# Shaping a nanobody against a YCII-related protein

The surface covered by this nanobody belongs to a YCII-related domain-containing protein from an Actinomycetes bacterium. It takes in one face of a helix, a nearby strand and a loop. All structures and binding effects described here are computed, and none has been measured.

Target sequence: MRDAKTVALVLRGHAWRDELTMREQAEIGGHLGLMVRLSREGVIEAAGPFSLPDERLEGDALGFILFADADLETATQALEDDPARAAGTVAYKVLPWYR

Starting nanobody: QVQLVESGGGLVQAGGSLRLSCAVSGRIDSSYLIGWFRQAPGKEREFVAGIILAYDFGYVADSAKGRFTISRDNAKNSVYLQMDSLKPEDTALYYCAAGRFLGFAGGERPSNFDYWGQGTQVTVSS

Here is the predicted structure of the unmutated complex.
């Protein structure tokens, strides 16, 4: 029971606008596009938000990503293309999750 | 309760285009994913395209990339599947479906959709 999966927390970035809902944030569509691509490629096993799209974020975390087989470095590299990360809208914390 | 009615199917020659419509009635809110599925004889239902209502975000399956487009008309409460460059292998019964958006990876399985239309037949001849 010491197998680790790689996970990522999706966090508010430095350009996150607290007065806006999740769907109103810059490049949120680009973030969704990356999630579609990674899901199709089998890179992620699950991804979903912690808040409904028309709610304001309470706290720092937007959502959660579970990777299928990637190690921490590979998962970090997969997330580098996120337009929302590039815009500063989101940031990532990539972590091991022991099951 | 949500009701879905598809229209726009028919017979078309290879290379042609069709636009499918899904009229949505009943209580539907931003939490829904509206999807198009297709099923050829002897095959399982296959996800073709979906639109996440909360984000007004449409996407298509890899088999449809570059050829199909999903869009929404809020005034008409309708979702459209524009199908271009049709091939004989696109021949299938096309269903509109609605379910709560449950995130990515596995969220497009037929079992995650609670409401289904009757289907509209698309037949592509060579």
């Amino acid at each position: 029971m010491r197998d680790a999966k790689t996970v990522a927390l999706v966090l508010r970035g430095h350009a996150w606008r607290d007065e806006l809902t999740m769907r109103e944030q810059a490049e949120i569509g680009g973030h969704l596009g990356l999630m579609v691509r990674l899901s199709r490629e089998g890179v992620i096993e699950a991804a979903g938000p912690f808040s409904l799209p028309d709610e304001r974020l309470e706290g720092d975390a937007l959502g959660f990503i579970l990777f299928a087989d990637a190690d921490l470095e590979t998962a970090t590299q997969a997330l580098e293309d996120d337009p929302a990360r590039a815009a500063g809208t989101v940031a990532y914390k990539v972590l091991p999750w022991y099951r | 309760q949500v009701q879905l009615v598809e229209s726009g199917g028919g017979l078309v020659q290879a290379g042609g285009s069709l636009r499918l419509s899904c009229a949505v009635s009943g209580r539907i809110d931003s939490s829904y994913l509206i999807g198009w599925f297709r099923q050829a004889p002897g095959k399982e239902r296959e996800f073709v395209a979906g639109i996440i209502l909360a984000y007004d975000f449409g996407y298509v399956a890899d088999s449809a990339k570059g050829r199909f487009t999903i869009s929404r008309d809020n005034a008409k409460n309708s979702v459209y599947l524009q199908m271009d460059s049709l091939k004989p292998e696109d021949t299938a019964l096309y269903y509109c479906a609605a379910g709560r958006f449950l995130g990515f990876a596995g969220g497009e399985r037929p079992s995650n959709f609670d409401y289904w239309g009757q289907g509209t037949q698309v037949t592509v001849s060579s």

Residues are numbered sequentially along each chain, not by an antibody scheme. In the binder's CDR2 loop, Ala54 and Tyr55 rest against Pro53 of the target loop, while Tyr55, Phe57 and Tyr59 line the target helix at Gly29, Leu32 and Val36. In CDR3, Phe104 and Ala105 contact both the helix and the strand.

Each round makes substitutions in the parent, meaning the best nanobody so far.

## The helix face and the neighbouring strand

Problem 1. What does Y55I/Y59W, which replaces two CDR2 tyrosines, do to the design?

Solution. Predicted affinity decreases, and the parent stays. Binder Tyr55 lies against target Leu32 and Pro53, and Tyr59 against target Val36. The variant cannot be placed reliably, so its contacts are unknown. Isoleucine may be too short to span helix and loop, but either substitution could be responsible.

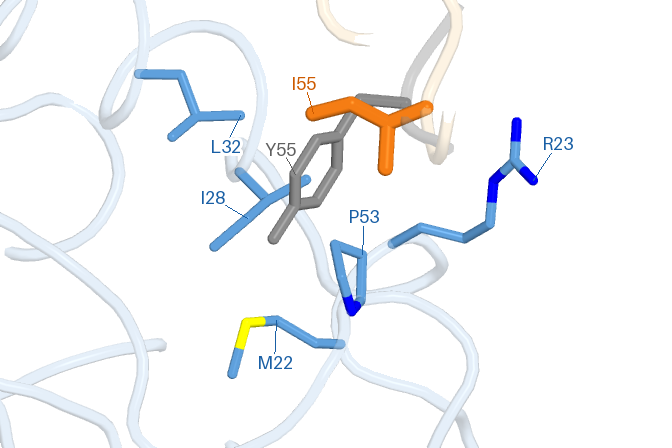
Y55I is shown near target Met22, Arg23, Ile28, Leu32 and Pro53, with the old side chain gray, the new one orange and target residues blue. Throughout, dashed lines are the polar contacts of just the one model drawn; the text follows the consensus of the predictions, so the two can differ.

Problem 2. How does Y59G/A105Y fare, removing a ring from CDR2 and adding one to CDR3?

Solution. The variant is expected to be a weaker binder and is set aside. In the parent, Tyr59 covers target Val36, while Ala105 touches target Glu45 and hydrogen-bonds through its backbone to target Ser39. No dependable pose emerges. Glycine has no side chain to cover the helix, and tyrosine might crowd the strand.

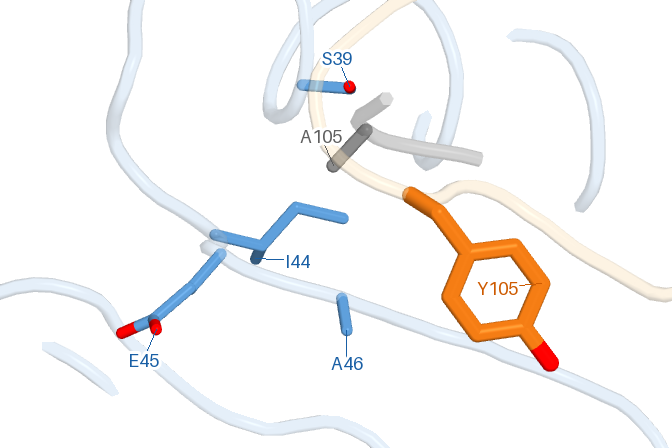
A105Y is shown with target Ser39, Ile44, Glu45 and Ala46.

Problem 3. What follows when F57H/A105H puts a histidine in each loop?

Solution. The pair is expected to reduce affinity and is dropped. Binder Phe57 sits on target Gly29, Leu32 and Val36, a nonpolar patch that probably suits the smaller, polar histidine less well. The variant's placement is uncertain, and the change at binder position 105, beside target Glu45, may also contribute.

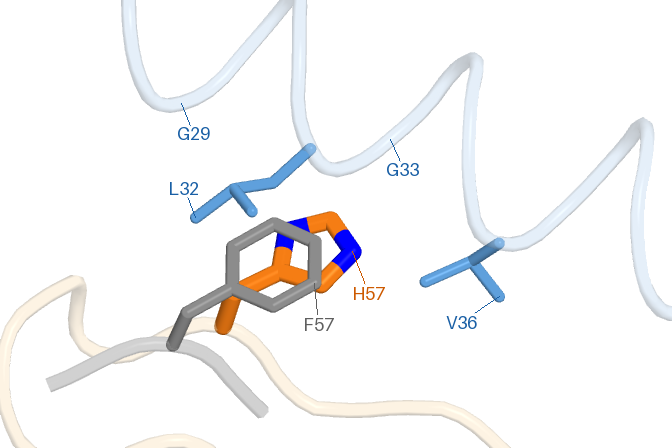
F57H is shown with target Gly29, Leu32, Gly33 and Val36.

Problem 4. Y55H/F57G/F104L replaces three aromatic residues. What is the result?

Solution. Predicted affinity decreases, so the parent is kept. All three original rings touch target Leu32. Binder Phe104 also meets target Met35 and Val36 and forms a backbone-to-backbone hydrogen bond with target Ala47. Smaller side chains plausibly bury less of the helix, though there is no trustworthy pose to confirm it.

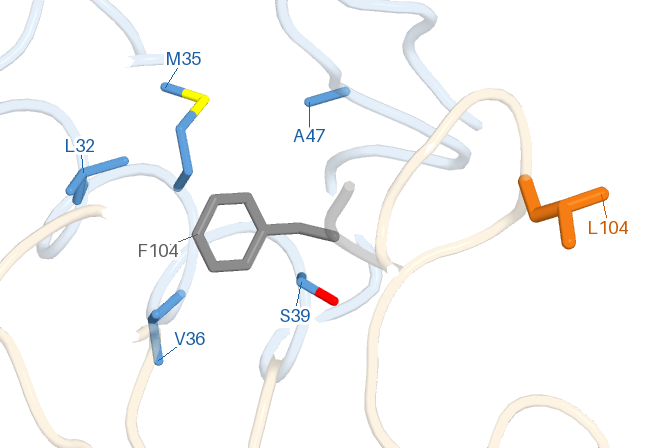
F104L is laid onto the parent's pose beside target Leu32, Met35, Val36, Ser39 and Ala47.

Problem 5. How do the branched side chains of F57V/Y59I compare with the CDR2 rings they replace?

Solution. They are expected to reduce affinity and are not kept. Binder Phe57 and Tyr59 share target Val36, and Phe57 extends to target Gly29 and Leu32. The new contacts are unresolved. Both replacements are nonpolar, which suggests that reach and shape matter as well as hydrophobicity.

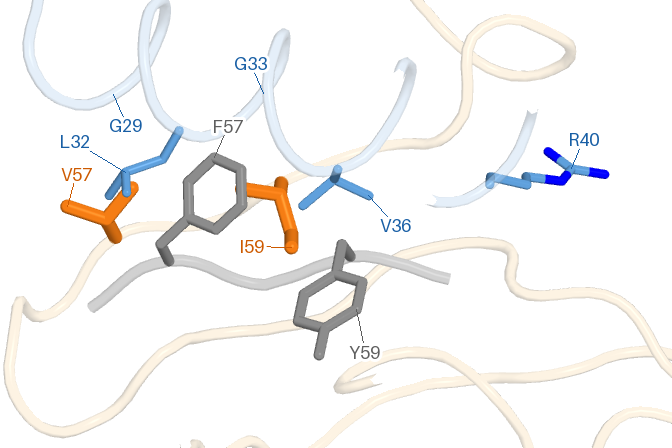
F57V/Y59I is shown with target Gly29, Leu32, Gly33, Val36 and Arg40.

Problem 6. What does F57W do on its own?

Solution. Predicted affinity increases, and this variant becomes the parent. Binder Trp57 keeps the contacts with target Gly29, Leu32 and Val36 and adds Gly33, while binder Tyr55 gains target Ile28. Glycines one turn apart leave a shallow, open patch on a helix, and the broad indole ring probably fills it better than a phenyl ring.

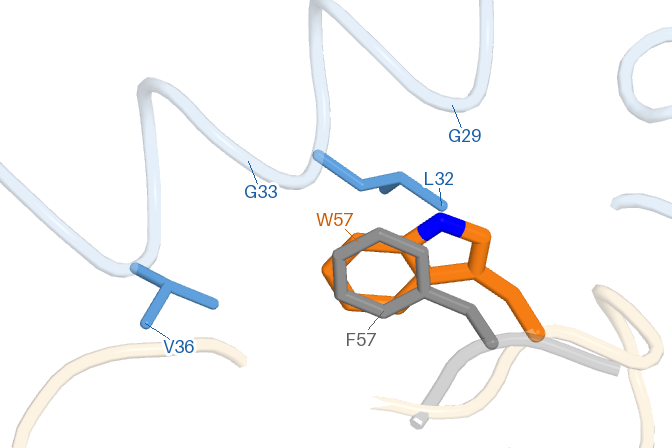
F57W is shown with target Gly29, Leu32, Gly33 and Val36.

Problem 7. F104Y adds a hydroxyl group in CDR3. How does the design respond?

Solution. It is expected to be a weaker binder, so Phe104 stays. Binder Tyr104 retains the backbone hydrogen bond with target Ala47 but loses the packing against target Leu32, Met35, Val36 and Ala47. Binder Ala105 also leaves target Glu45. A hydroxyl is costly to bury without a partner, which may draw the ring off this nonpolar surface.

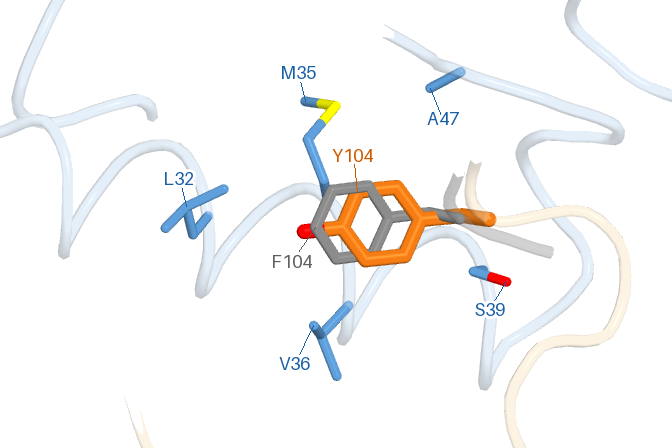
F104Y is shown with target Leu32, Met35, Val36, Ser39 and Ala47.

## Between the helix and the proline loop

Problem 8. What happens when Y55R/Y59E/A105V puts two charges in CDR2 and a valine in CDR3?

Solution. Predicted affinity decreases sharply, and the variant is discarded. In this parent, Tyr55 touches target Arg23, Ile28, Leu32 and Pro53, Tyr59 touches target Val36, and Ala105 touches target Glu45. The variant has no reliable pose. Charges probably sit poorly on the nonpolar surfaces, and binder Arg55 may repel target Arg23, but the three effects cannot be separated.

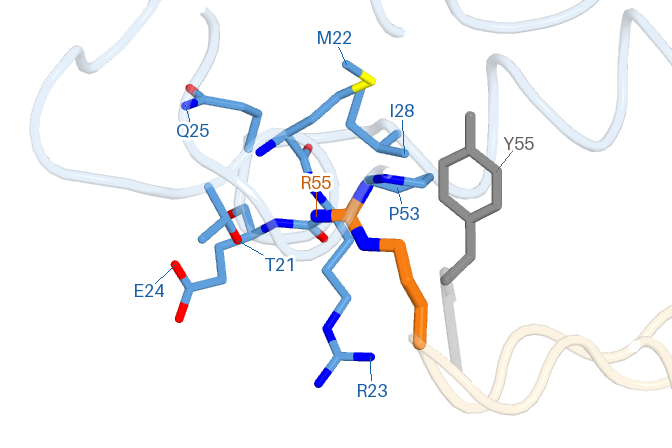
Y55R is laid onto the parent's pose beside target Met22, Arg23, Glu24, Ile28 and Pro53.

Problem 9. What is the effect of W57L, which exchanges one hydrophobic CDR2 residue for another?

Solution. The substitution is expected to reduce affinity greatly, and Trp57 stays. Its indole stretches across target Gly29, Leu32, Gly33 and Val36, whereas the leucine variant cannot be positioned with confidence. This single change supports the idea that the glycine patch favors a wide, flat ring.

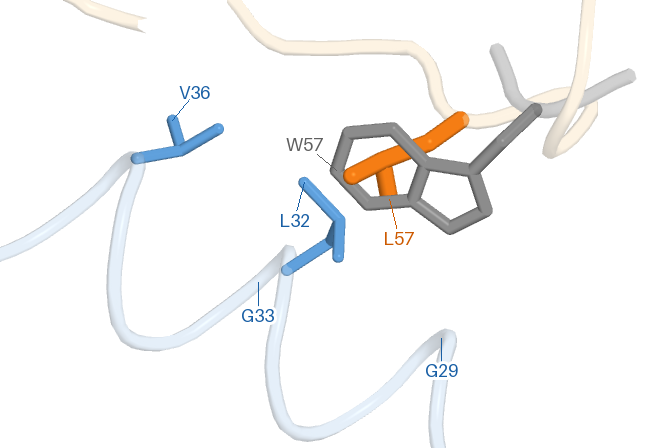
W57L is shown with target Gly29, Leu32, Gly33 and Val36.

Problem 10. How does A54F/W57F, with two phenylalanines in CDR2, compare with the parent?

Solution. It is expected to be a weaker binder and is not carried forward. Binder Phe54 still touches target Pro53 but lacks the backbone hydrogen bond that Ala54 makes to target Arg23. Binder Phe57 loses target Gly33 and Val36, and Tyr55 loses target Ile28 and Pro53. Reversing round 6 probably explains at least part of the decline.

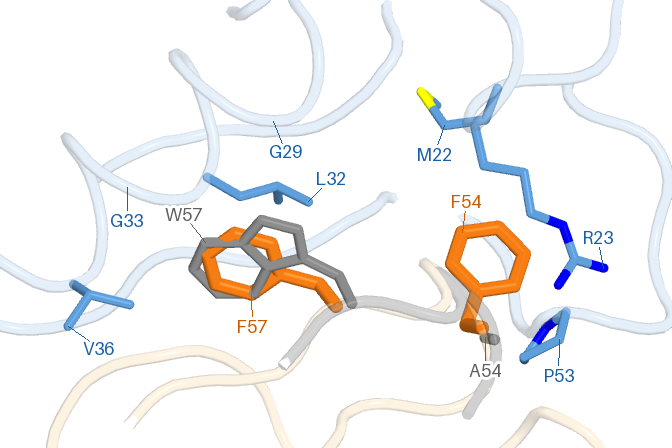
A54F/W57F is shown with target Arg23, Gly29, Leu32, Gly33, Val36 and Pro53.

Problem 11. What comes of Y55W/L102Q, one substitution in each loop?

Solution. The pair is expected to enhance affinity, and both enter the parent. Binder Trp55 keeps target Arg23, Leu32 and Pro53 and adds Met22 and Pro49, although Ile28 drops out of this model. Binder position 102 has no steady contact before or after. The larger ring is therefore the likelier cause, but this round does not isolate it.

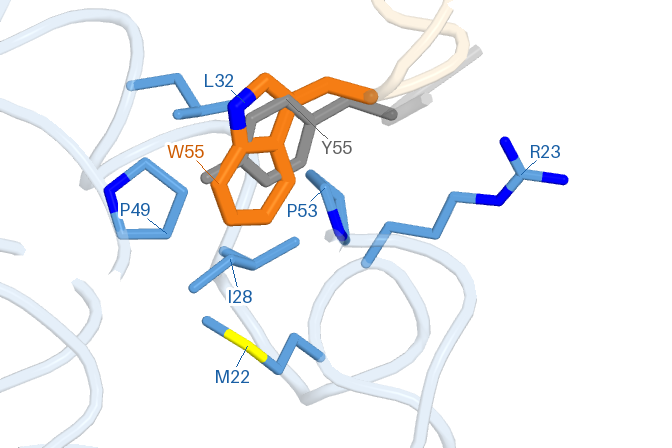
Y55W is shown with target Met22, Arg23, Ile28, Leu32, Pro49 and Pro53.

## The loop and strand at the flanks

Problem 12. A54T/G103L/F104L places a threonine in CDR2 and adjacent leucines in CDR3. What changes?

Solution. Predicted affinity decreases, leaving the parent in place. Binder Thr54 keeps target Pro53 but loses the hydrogen bond to target Arg23. Binder Leu104 preserves this parent's backbone bond to target Ser39 but gives up target Met35 and Val36. Leu103, replacing a glycine with no steady contact, only grazes target Glu45.

Elsewhere, binder Trp57 leaves target Val36, and target Arg40 loses its hydrogen bond to the binder's Val60 backbone and its salt bridge with Asp62. Such scattered losses suggest a shift of the whole interface.

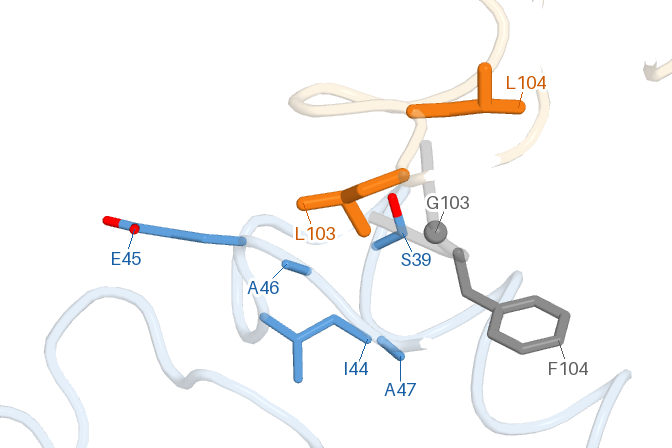
G103L/F104L is shown with the parent laid onto the new pose, beside target Ser39, Ile44, Glu45, Ala46 and Ala47.

Problem 13. What results when A54I/A105V/G107T replaces three small residues with branched ones?

Solution. The variant is expected to be a stronger binder and becomes the parent. Binder Ile54 retains target Pro53 and the backbone bond to target Arg23, and it also reaches target Asp54. Binder Val105 trades a backbone bond to target Ser39 for packing against target Ile44 and Glu45. Binder position 107 remains without steady contact.

Modest extra bulk may fill space at both flanks, though the credit belongs to the set. A105V was also part of round 8, a reminder that a combined result says little about each member.

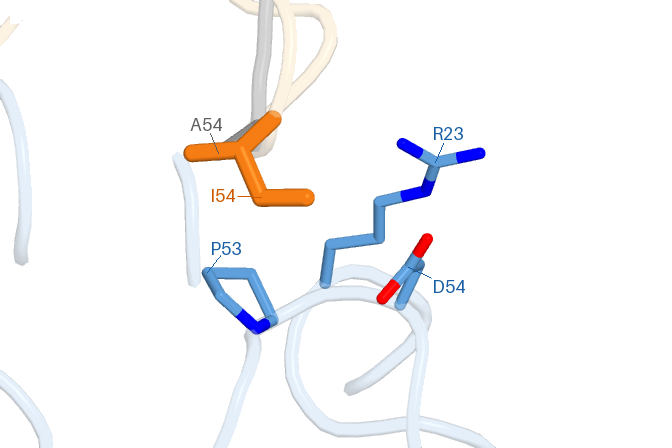
A54I is shown with target Arg23, Pro53 and Asp54.

Problem 14. How does D56F/V105T/E108L fare, replacing an acidic residue in each loop as well as the new valine?

Solution. Predicted affinity decreases steeply, and none of the three is kept. In the parent, Asp56 lies against target Arg23, Val105 meets target Ile44 and Glu45, and Glu108 forms a salt bridge with target Arg40. The variant's contacts cannot be established. Removing negative charge beside two arginines is a plausible cost, as is making position 105 more polar.

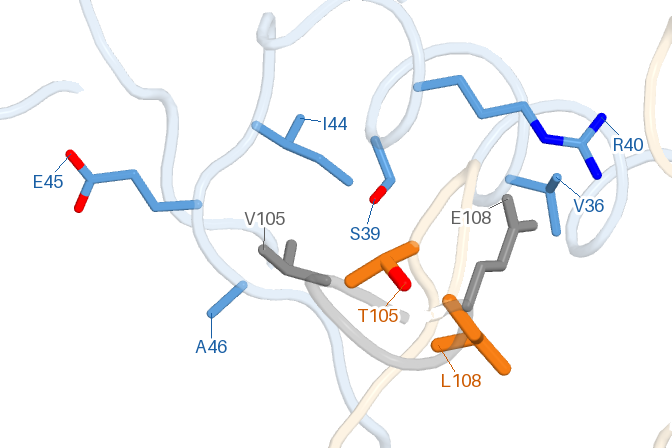
V105T/E108L is laid onto the parent's pose beside target Val36, Ser39, Arg40, Ile44, Glu45 and Ala46.

Problem 15. What does I54V/Y59M do within CDR2?

Solution. It is expected to reduce affinity, so the parent stands. Binder Val54 holds target Arg23 and Pro53 but no longer reaches target Asp54, while Met59 touches target Val36 as tyrosine does. Binder Asp56, Trp57 and Phe104 lose target Arg23, Gly29 and Val36, respectively. Phe104 gains packing with target Ala47 and Gly48 and a backbone bond to Ala47, apparently too little to compensate.

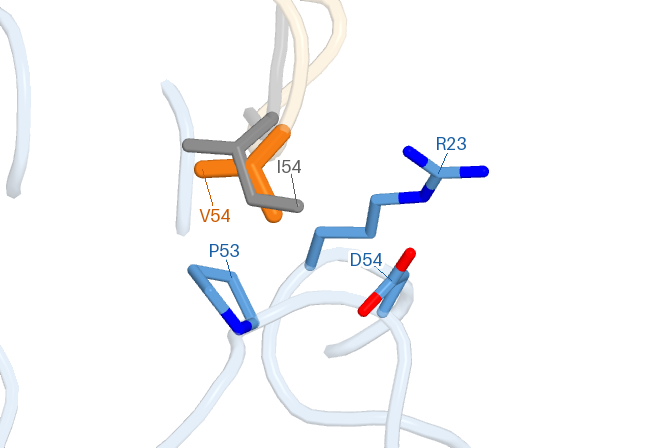
I54V is shown with target Arg23, Pro53 and Asp54.

## The binder's CDR2 and CDR1 loops

Problem 16. What happens when W55Q replaces an indole with an amide in CDR2?

Solution. The variant is expected to be a much weaker binder, and Trp55 stays. In the parent it spans target Met22, Arg23, Ile28, Leu32, Pro49 and Pro53. No convincing pose is found with glutamine, which is probably too narrow and polar to cover this largely hydrophobic surface.

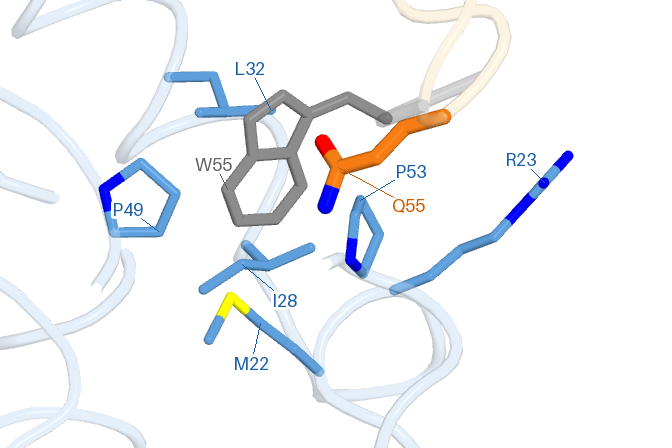
W55Q is shown with target Met22, Arg23, Ile28, Leu32, Pro49 and Pro53.

Problem 17. What does L33Q do in the binder's CDR1?

Solution. Predicted affinity is essentially unchanged, and the parent is retained. Neither leucine nor glutamine contacts the target steadily from here. Binder Trp55 loses target Ile28, without an evident cost.

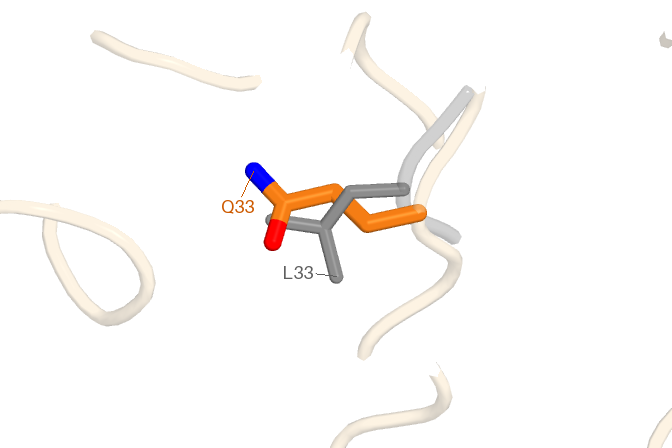
L33Q is shown with no target residue close enough to be drawn.

## The whole interface

The best design comes from round 13 and carries A54I/Y55W/F57W/L102Q/A105V/G107T. It is expected to be a far stronger binder than the starting nanobody, and its interface is predicted with confidence.

Final sequence: QVQLVESGGGLVQAGGSLRLSCAVSGRIDSSYLIGWFRQAPGKEREFVAGIILIWDWGYVADSAKGRFTISRDNAKNSVYLQMDSLKPEDTALYYCAAGRFQGFVGTERPSNFDYWGQGTQVTVSS

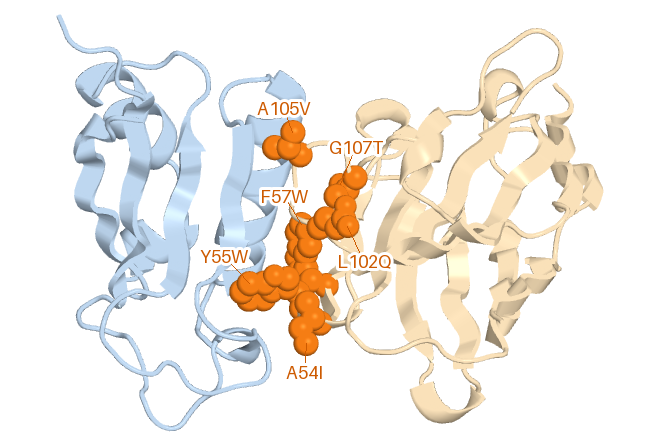
The final complex has the target in pale blue, the binder in pale orange and the side chains that differ from the start as orange spheres.

The predictions favor an aromatic core at three binder positions. Trp55 covers the surface between the target's helix and prolines, Trp57 lies over its helical glycines, and Phe104 meets its Leu32, Met35 and Val36. Single substitutions argue against glutamine at 55, leucine or the smaller phenylalanine ring at 57, and a hydroxyl on the ring at 104.

Around that core, the evidence comes from combined substitutions and is less certain. It favors branched nonpolar side chains at binder Ile54 and Val105, and keeping Tyr59 over target Val36. It also favors retaining acidic residues by the target's arginines: binder Asp56 beside target Arg23, and binder Asp62 and Glu108 paired with target Arg40. Designs that shrink the aromatic residues, replace them with charges or remove those acidic partners are expected to be weaker binders.